Substitutions in an antibody Fv modelled against the S4 domain of tyrosine--tRNA ligase

The starting design is an antibody Fv with no reliably predicted placement on its target, the S4 RNA-binding domain of tyrosine--tRNA ligase from Listeria welshimeri serovar 6b. However plausible, all structures and binding effects described here are computed, not measured.

Target sequence: VNLVDWLVSLGIEPSKRQAREDVTNGAIYINGERQQNVEKVIDASDRIENKFTIVRRGKKKYFLVSY

Starting design: VH: QVQLVQSGAEVKKPGSSVKVSCKASGYIFIIYYLNWVRQAPGQGLEYLGIIAPVFDDQNYNEKFKGRVTITADKSTSTAYMELSSLRSEDTAVYYCARGYFGKVGGPGTGYVWGQGTMVTVSS VL: DVVMTQSPLSLPVTLGQPASISCRSSQSVEDGFGNNGLYWFQQRPGQSPRRLIYQVSNRDSGVPDRFSGSGSGTDFTLKISRVEAEDVGVYYCMQNLWMFFTFGQGTKLEIK

This is the structural model for those sequences.
């Protein structure tokens, strides 16, 4: 699943346009690492213990994604 | 079993610093945040600050900004709160507490509180 | 800063009777996903606080069903349908939206 589509489908981002902008501007962090590649594909390597991914959007918004 | 175990009681003089530890066990340390709350004798709960260990991000109550430092050691699953320039008004029980991040996909349950650490500031 | 205001601050109640505690926030505590970051904690005498209710109305594990939470926007209520002796203590509302917390003043519940 593409990072941008994934963020929108989870409701972390309100639209694909906002998601692309936030990724490009360095506002999106996955498991502590800044993600600026809008072409990134979310896969099993983005999971903590195969169960979780933690997303930071901006400076204040943290999301726990459970699989 | 989820547990937060805090360091022991401290007696401090005004102007000094105190550092309280909070060791977590029974859960994945980095997928939750830890916060610090205090309670002066006979008073209500007062928020000090929070840390998101996965990001090493902190946010502090403005009242304590400049005097409080919250850190975490992911390798030992331990959070720390240091309060400097102590005054008699800082006499309180200090708690660490585990919370969880914003809701996506069924966020974690239950806040867990440490047993509390009494810090007494007296001359 | 979001200010949380509880009423009453002292609540004497007869055993077996209902109790109701109000909490008002100075700003909306909605997260933009339809959830309200509003929580209720109980602190029994001599103990650490424990969470009773998360996100307005969800009872935490092990919390009796006589406890219920309701409200939205800025006005929230904790109800105890039949007060028992073990319910003595101080009840706090708390807002938690993202990495920002504030507590209400507390409501001391006593058996009269």
């Amino acid at each position: 699943v593409n990072l941008v589509d994934w963020l929108v489908s989870l409701g972390i981002e309100p639209s694909k346009r906002q998601a692309r902008e936030d990724v490009t501007n360095g506002a999106i962090y996955i498991n502590g690492e800044r993600q600026q590649n809008v072409e990134k594909v979310i896969d099993a390597s983005d999971r903590i213990e195969n169960k979780f991914t933690i997303v930071r959007r901006g400076k204040k918004k943290y999301f726990l994604v459970s699989y | 079993q989820v547990q937060l175990v805090q360091s022991g009681a401290e007696v401090k003089k005004p102007g000094s610093s105190v550092k309280v530890s909070c060791k977590a066990s029974g859960y994945i340390f980095i997928i939750y945040y830890l916060n610090w709350v205090r309670q002066a004798p006979g008073q209500g709960l007062e928020y000090l600050g929070i840390i998101a260990p996965v990001f090493d991000d902190q946010n502090y109550n403005e009242k304590f900004k400049g005097r409080v430092t919250i850190t975490a050691d992911k390798s030992t699953s331990t959070a720390y709160m240091e309060l400097s320039s102590l005054r008699s008004e800082d006499t309180a029980v200090y708690y660490c507490a585990r919370g969880y991040f914003g809701k996506v996909g069924g966020p974690g349950t239950g806040y867990v509180w440490g047993q509390g650490t009494m810090v007494t500031v007296s001359s | 800063d979001v200010v949380m205001t509880q009423s009453p601050l002292s609540l004497p109640v007869t055993l077996g009777q209902p109790a109701s505690i109000s909490c008002r926030s100075s700003q909306s505590v909605e997260d933009g996903f339809g959830n309200n970051g509003l929580y209720w904690f109980q602190q029994r005498p001599g103990q650490s606080p424990r969470r009773l209710i998360y996100q307005v109305s969800n009872r935490d594990s092990g919390v009796p069903d006589r406890f219920s939470g309701s409200g939205s926007g800025t006005d929230f209520t904790l109800k105890i349908s039949r007060v028992e002796a073990e319910d003595v203590g101080v009840y706090y509302c708390m807002q938690n939206l993202w990495m920002f917390f504030t507590f209400g003043q507390g409501t001391k519940l006593e058996i009269k």

HC and LC mark the binder's heavy and light chains, and each chain is numbered sequentially.

In round 1, HC G105A in CDR-H3 is predicted to be neutral. The Fv has no settled position with or without the added methyl group, and the starting sequence remains the working design.

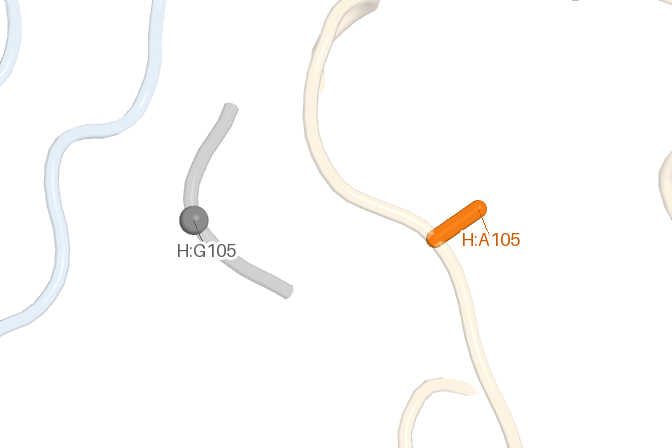
HC G105A, with the old binder laid onto the new pose, the old residue gray and the new orange, and no target residue (blue in other close-ups) near enough to draw. Throughout, dashed lines are the polar contacts of just the one model drawn; the text follows the consensus of the predictions, so the two can differ.

Round 2 makes LC M99F in CDR-L3, which is predicted to leave binding about the same. Exchanging a flexible side chain for an aromatic ring leaves the placement uncertain, and methionine stays.

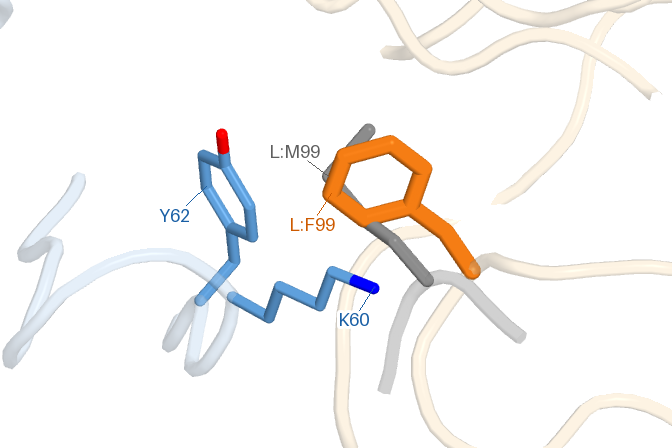
LC M99F with target K60 and Y62.

HC I31A, in CDR-H1, is predicted to be neutral in round 3. Neither version has a dependable pose from which to read contacts, and isoleucine is retained.

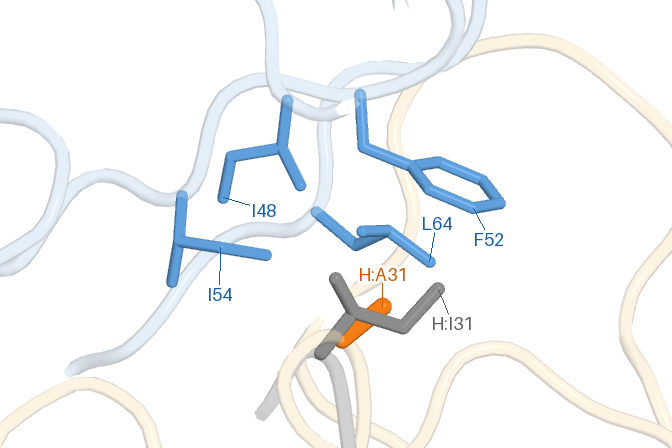
HC I31A with target I48, F52, I54 and L64.

Round 4 introduces HC Y33F/V54M, which is predicted to improve binding and becomes the working design. A defined pose emerges, with HC F33 in CDR-H1 against target Y62 and HC M54 in CDR-H2 against target N31, G32 and I54. Removing a hydroxyl and lengthening a nonpolar side chain may both suit this largely hydrophobic strand surface, but their contributions cannot be separated.

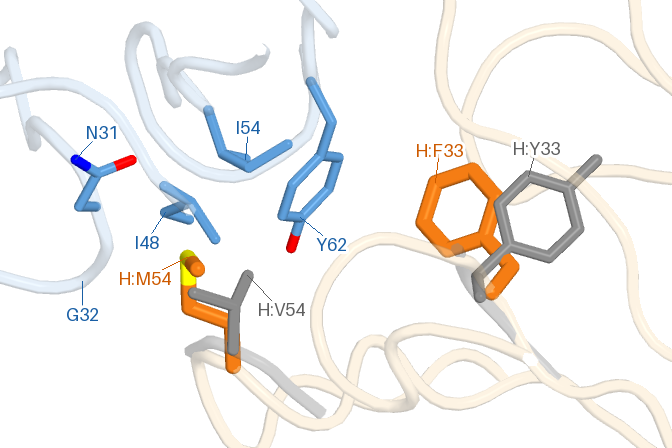
HC Y33F/V54M with target N31, G32, I54 and Y62.

In round 5, HC I28V/I31R is predicted to impair binding and is discarded. Beforehand, HC I28 rests on target I48, E49 and F52, and HC I31 on target F52 and I54. Afterwards, the Fv cannot be placed reliably. Shortening one CDR-H1 isoleucine and replacing the other with a charged residue probably disrupts this mostly nonpolar patch.

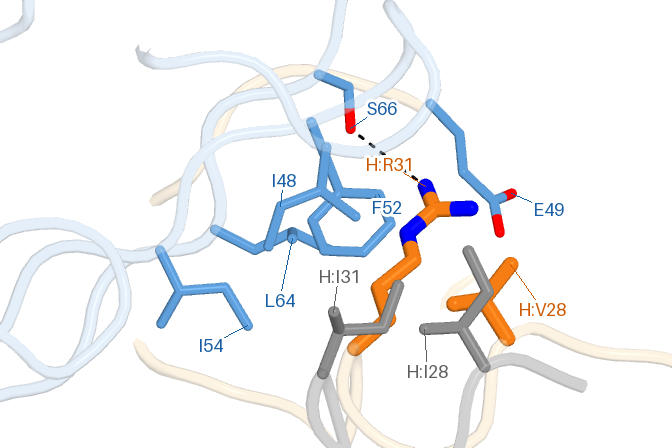
HC I28V/I31R with target I48, E49, F52 and I54.

Round 6 tests HC F101M/G105N in CDR-H3, a pair that is predicted to boost binding and is carried forward. Methionine keeps the phenylalanine's contacts with target I54, Y62 and L64. Where glycine had no lasting contact, HC N105 lies against target S66 and hydrogen-bonds to its backbone. LC W98 also gains contact with target Y62. The new hydrogen bond, the more adaptable methionine or both could be responsible.

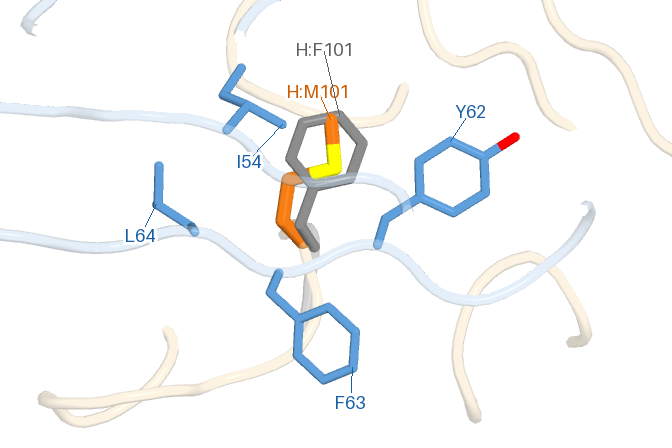
HC F101M with target I54, Y62, F63 and L64.

With LC G32M in round 7, the Fv is predicted to bind worse, so this CDR-L1 glycine stays. Methionine reaches target F63 from a position that had no consistent partner. However, HC M101 loses target I54 and Y62, and LC W98 loses target Y62, suggesting that the added bulk shifts the Fv away from more useful packing.

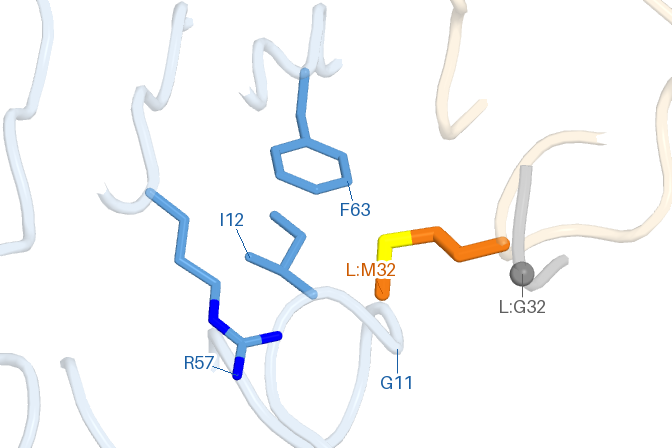
LC G32M with target G11, I12, R57 and F63.

Round 8 combines HC I31T/V104I, which is predicted to diminish binding and is not kept. HC T31 still meets target F52 and I54 but lacks the isoleucine's contacts with target I48 and L64. In CDR-H3, HC I104 preserves the valine's packing with target L10, I12, F63 and V65 and adds a backbone hydrogen bond with target L64, which HC K103 now also touches. Reduced nonpolar coverage at HC position 31 may outweigh these gains.

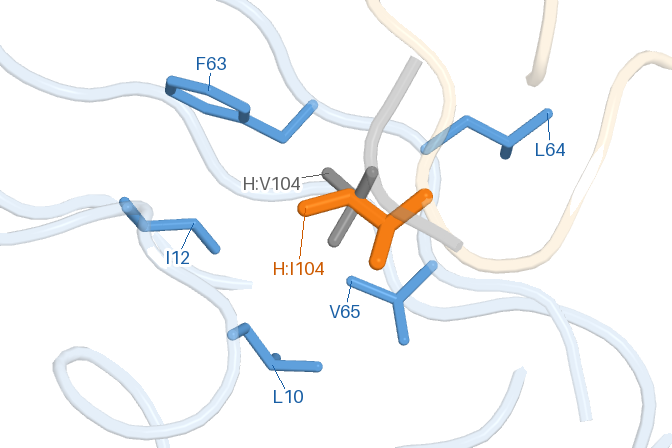
HC V104I with target L10, I12, F63, L64 and V65.

In round 9, HC I30T in CDR-H1 is predicted to be beneficial and joins the working design. Both side chains only graze target I54, and neighbouring HC I31 loses contact with target I48. The contacts do not explain the gain.

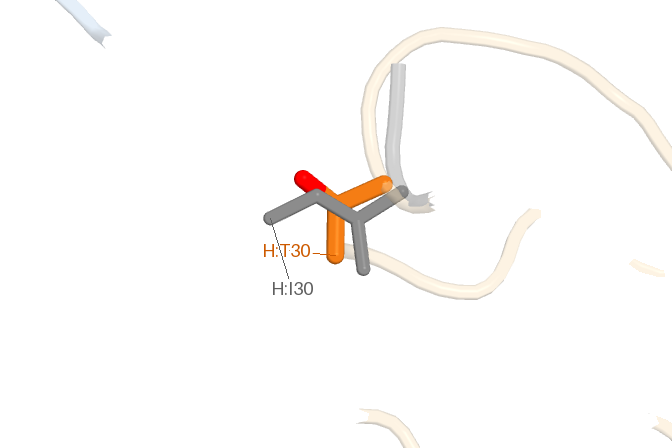
HC I30T, with no target residue close enough to draw.

HC I31F/G102R, in round 10, is predicted to impair binding severely and is dropped. HC F31 adds target I48 to the existing contacts with target F52 and L64. HC R102 keeps the glycine's backbone hydrogen bond with target L64 and reaches target F63, while HC K103 gains target L64. Against this, HC I28 loses target I48, HC V104 loses its packing with target L64, and HC N105 loses its hydrogen bond to target S66. Either larger residue may be displacing its neighbours.

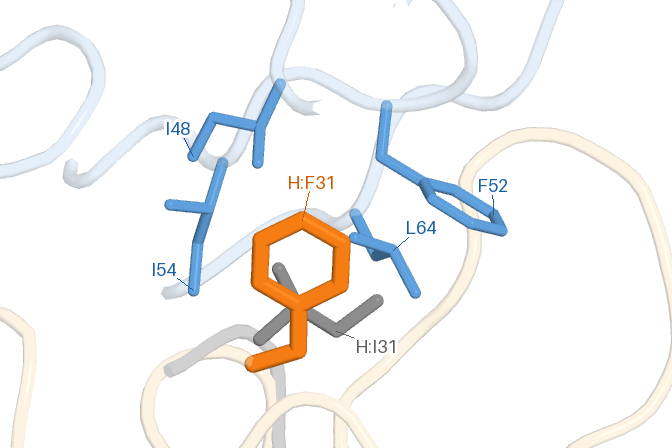
HC I31F with target I48, F52, I54 and L64.

Round 11 makes HC F55I/N105Q, and the variant is predicted to bind far worse. In the working design, which is retained, HC F55 in CDR-H2 lies among target Y29, G32, I54, R56 and Y62, and HC N105 bonds to the backbone of target S66. The variant has no trustworthy pose. Losing the broad ring is a plausible cause, although the longer amide could also contribute.

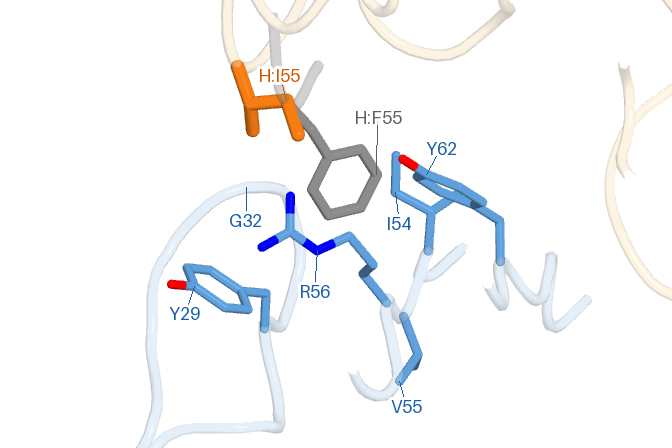
HC F55I, with the variant laid onto the earlier design's pose, beside target Y29, G32, I54, R56 and Y62.

In round 12, HC I28T is predicted to be strongly deleterious and is rejected. Threonine still touches target E49 and now hydrogen-bonds to it, but gives up target I48 and F52. Farther away, LC W98 loses target Y62 and LC F100 loses target K60. The polar bond appears to be a poor exchange for hydrophobic packing that may steady the whole Fv.

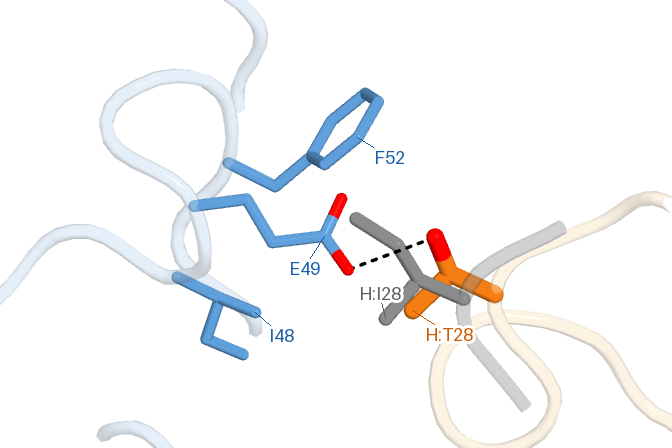
HC I28T with target I48, E49 and F52.

Round 13 tests HC G102I, which is predicted to be neutral, so glycine remains. The backbone hydrogen bond with target L64 persists, although HC V104 no longer packs against that residue. An interaction made through the main chain can evidently survive a larger side chain here.

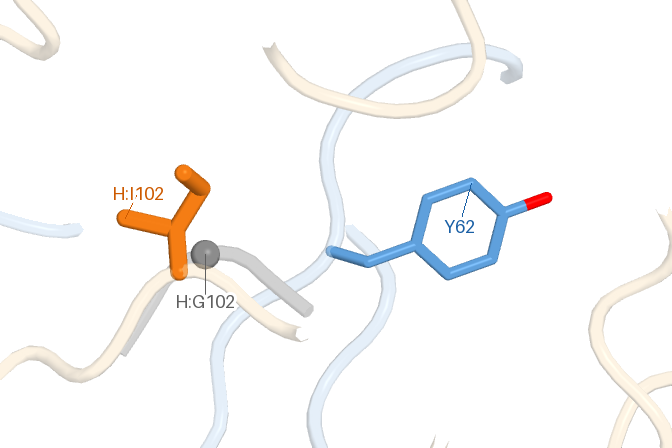
HC G102I with target Y62.

HC F55L is predicted to diminish binding in round 14 and is set aside. Leucine retains target Y29, G32, R56 and Y62 but misses target I54. New contacts of HC K103 with target L64 and LC M99 with target K60 do not compensate. The phenylalanine ring seems to span this site better than a smaller aliphatic group.

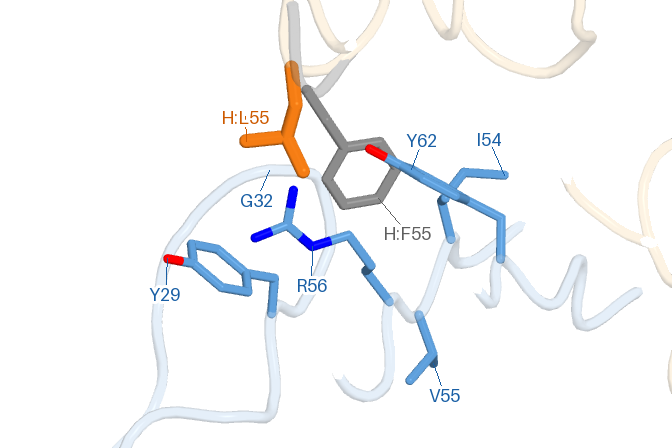
HC F55L with target Y29, G32, I54, R56 and Y62.

In round 15, HC V104I alone is predicted to improve binding and is adopted. Like valine, isoleucine packs against target L10, I12, F63 and V65. It loses packing with target L64 but keeps that backbone hydrogen bond and adds another with target S66, while HC N105 gives up its earlier contacts there. The extra carbon may fill the hydrophobic site better and favor longer backbone pairing. This points to HC I31T as the liability in round 8, although the working design has since changed.

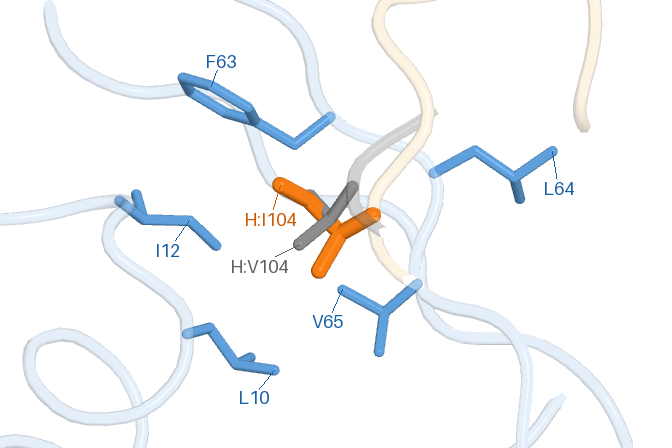
HC V104I with target L10, I12, F63, L64 and V65.

Round 16 introduces HC M54P/F55Y, which is predicted to diminish binding sharply and is not retained. HC P54 keeps target N31 and G32 but loses target I54, and HC Y55 holds none of the phenylalanine's contacts steadily. HC D57 also loses packing with target Y62 and HC I28 with target I48, though HC M101 gains target L64. Proline may distort CDR-H2, or the tyrosine hydroxyl may fit poorly.

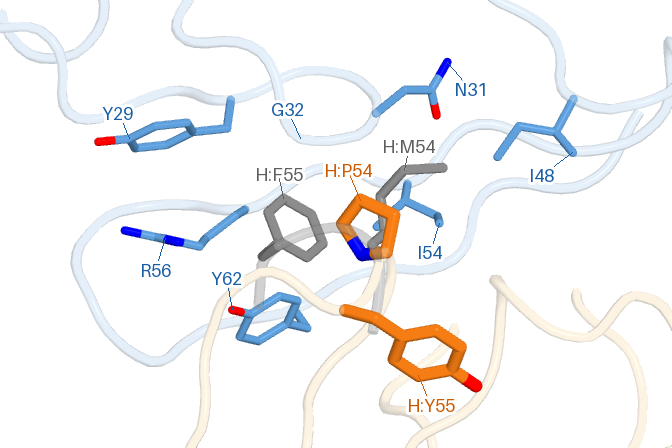
HC M54P/F55Y with target Y29, N31, G32, I54, R56 and Y62.

The best design overall comes from round 15 and carries HC I30T/Y33F/V54M/F101M/V104I/G105N with an unchanged LC. It is predicted to bind far better than the starting design, and its interface is modelled with moderate confidence.

Final design: VH: QVQLVQSGAEVKKPGSSVKVSCKASGYIFTIYFLNWVRQAPGQGLEYLGIIAPMFDDQNYNEKFKGRVTITADKSTSTAYMELSSLRSEDTAVYYCARGYMGKINGPGTGYVWGQGTMVTVSS VL: DVVMTQSPLSLPVTLGQPASISCRSSQSVEDGFGNNGLYWFQQRPGQSPRRLIYQVSNRDSGVPDRFSGSGSGTDFTLKISRVEAEDVGVYYCMQNLWMFFTFGQGTKLEIK

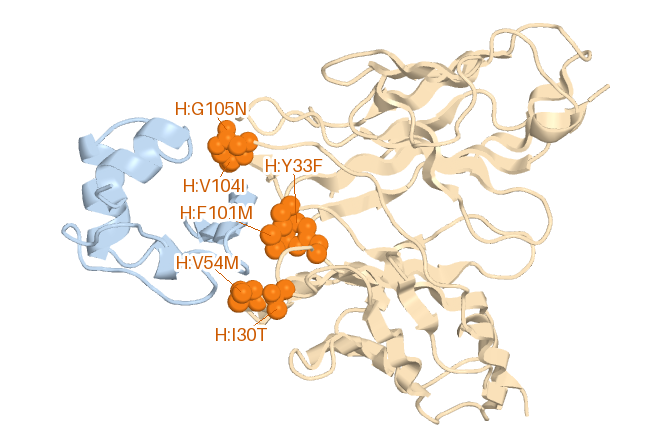
The whole final complex, with the target pale blue, the binder pale orange and side chains that differ from the start as orange spheres.

Against this target, the predictions favor nonpolar coverage of the strands. Isoleucines at HC positions 28 and 31 cover target I48, F52, I54 and L64, while HC F33, M54, F55 and M101 gather around target I54 and Y62. In CDR-H3, the backbones of HC G102 and I104 pair with target Y62, L64 and S66, and isoleucine is preferred to valine beside target L10, I12, F63 and V65. Threonine is favored at the peripheral HC position 30, for unclear reasons. A salt bridge from HC D57 to target R56 and aromatic packing by LC F33 and W98 near target K61 and F63 also feature, though no substitution tests them.

The predictions disfavor threonine at HC position 28, leucine at HC position 55 and methionine at LC position 32. Less certainly, since the evidence comes from paired substitutions, they also disfavor polar or bulkier residues at HC position 31, proline at HC position 54, and isoleucine or tyrosine at HC position 55. In general, they favor preserving the hydrophobic packing and backbone pairing over adding a contact that disturbs them.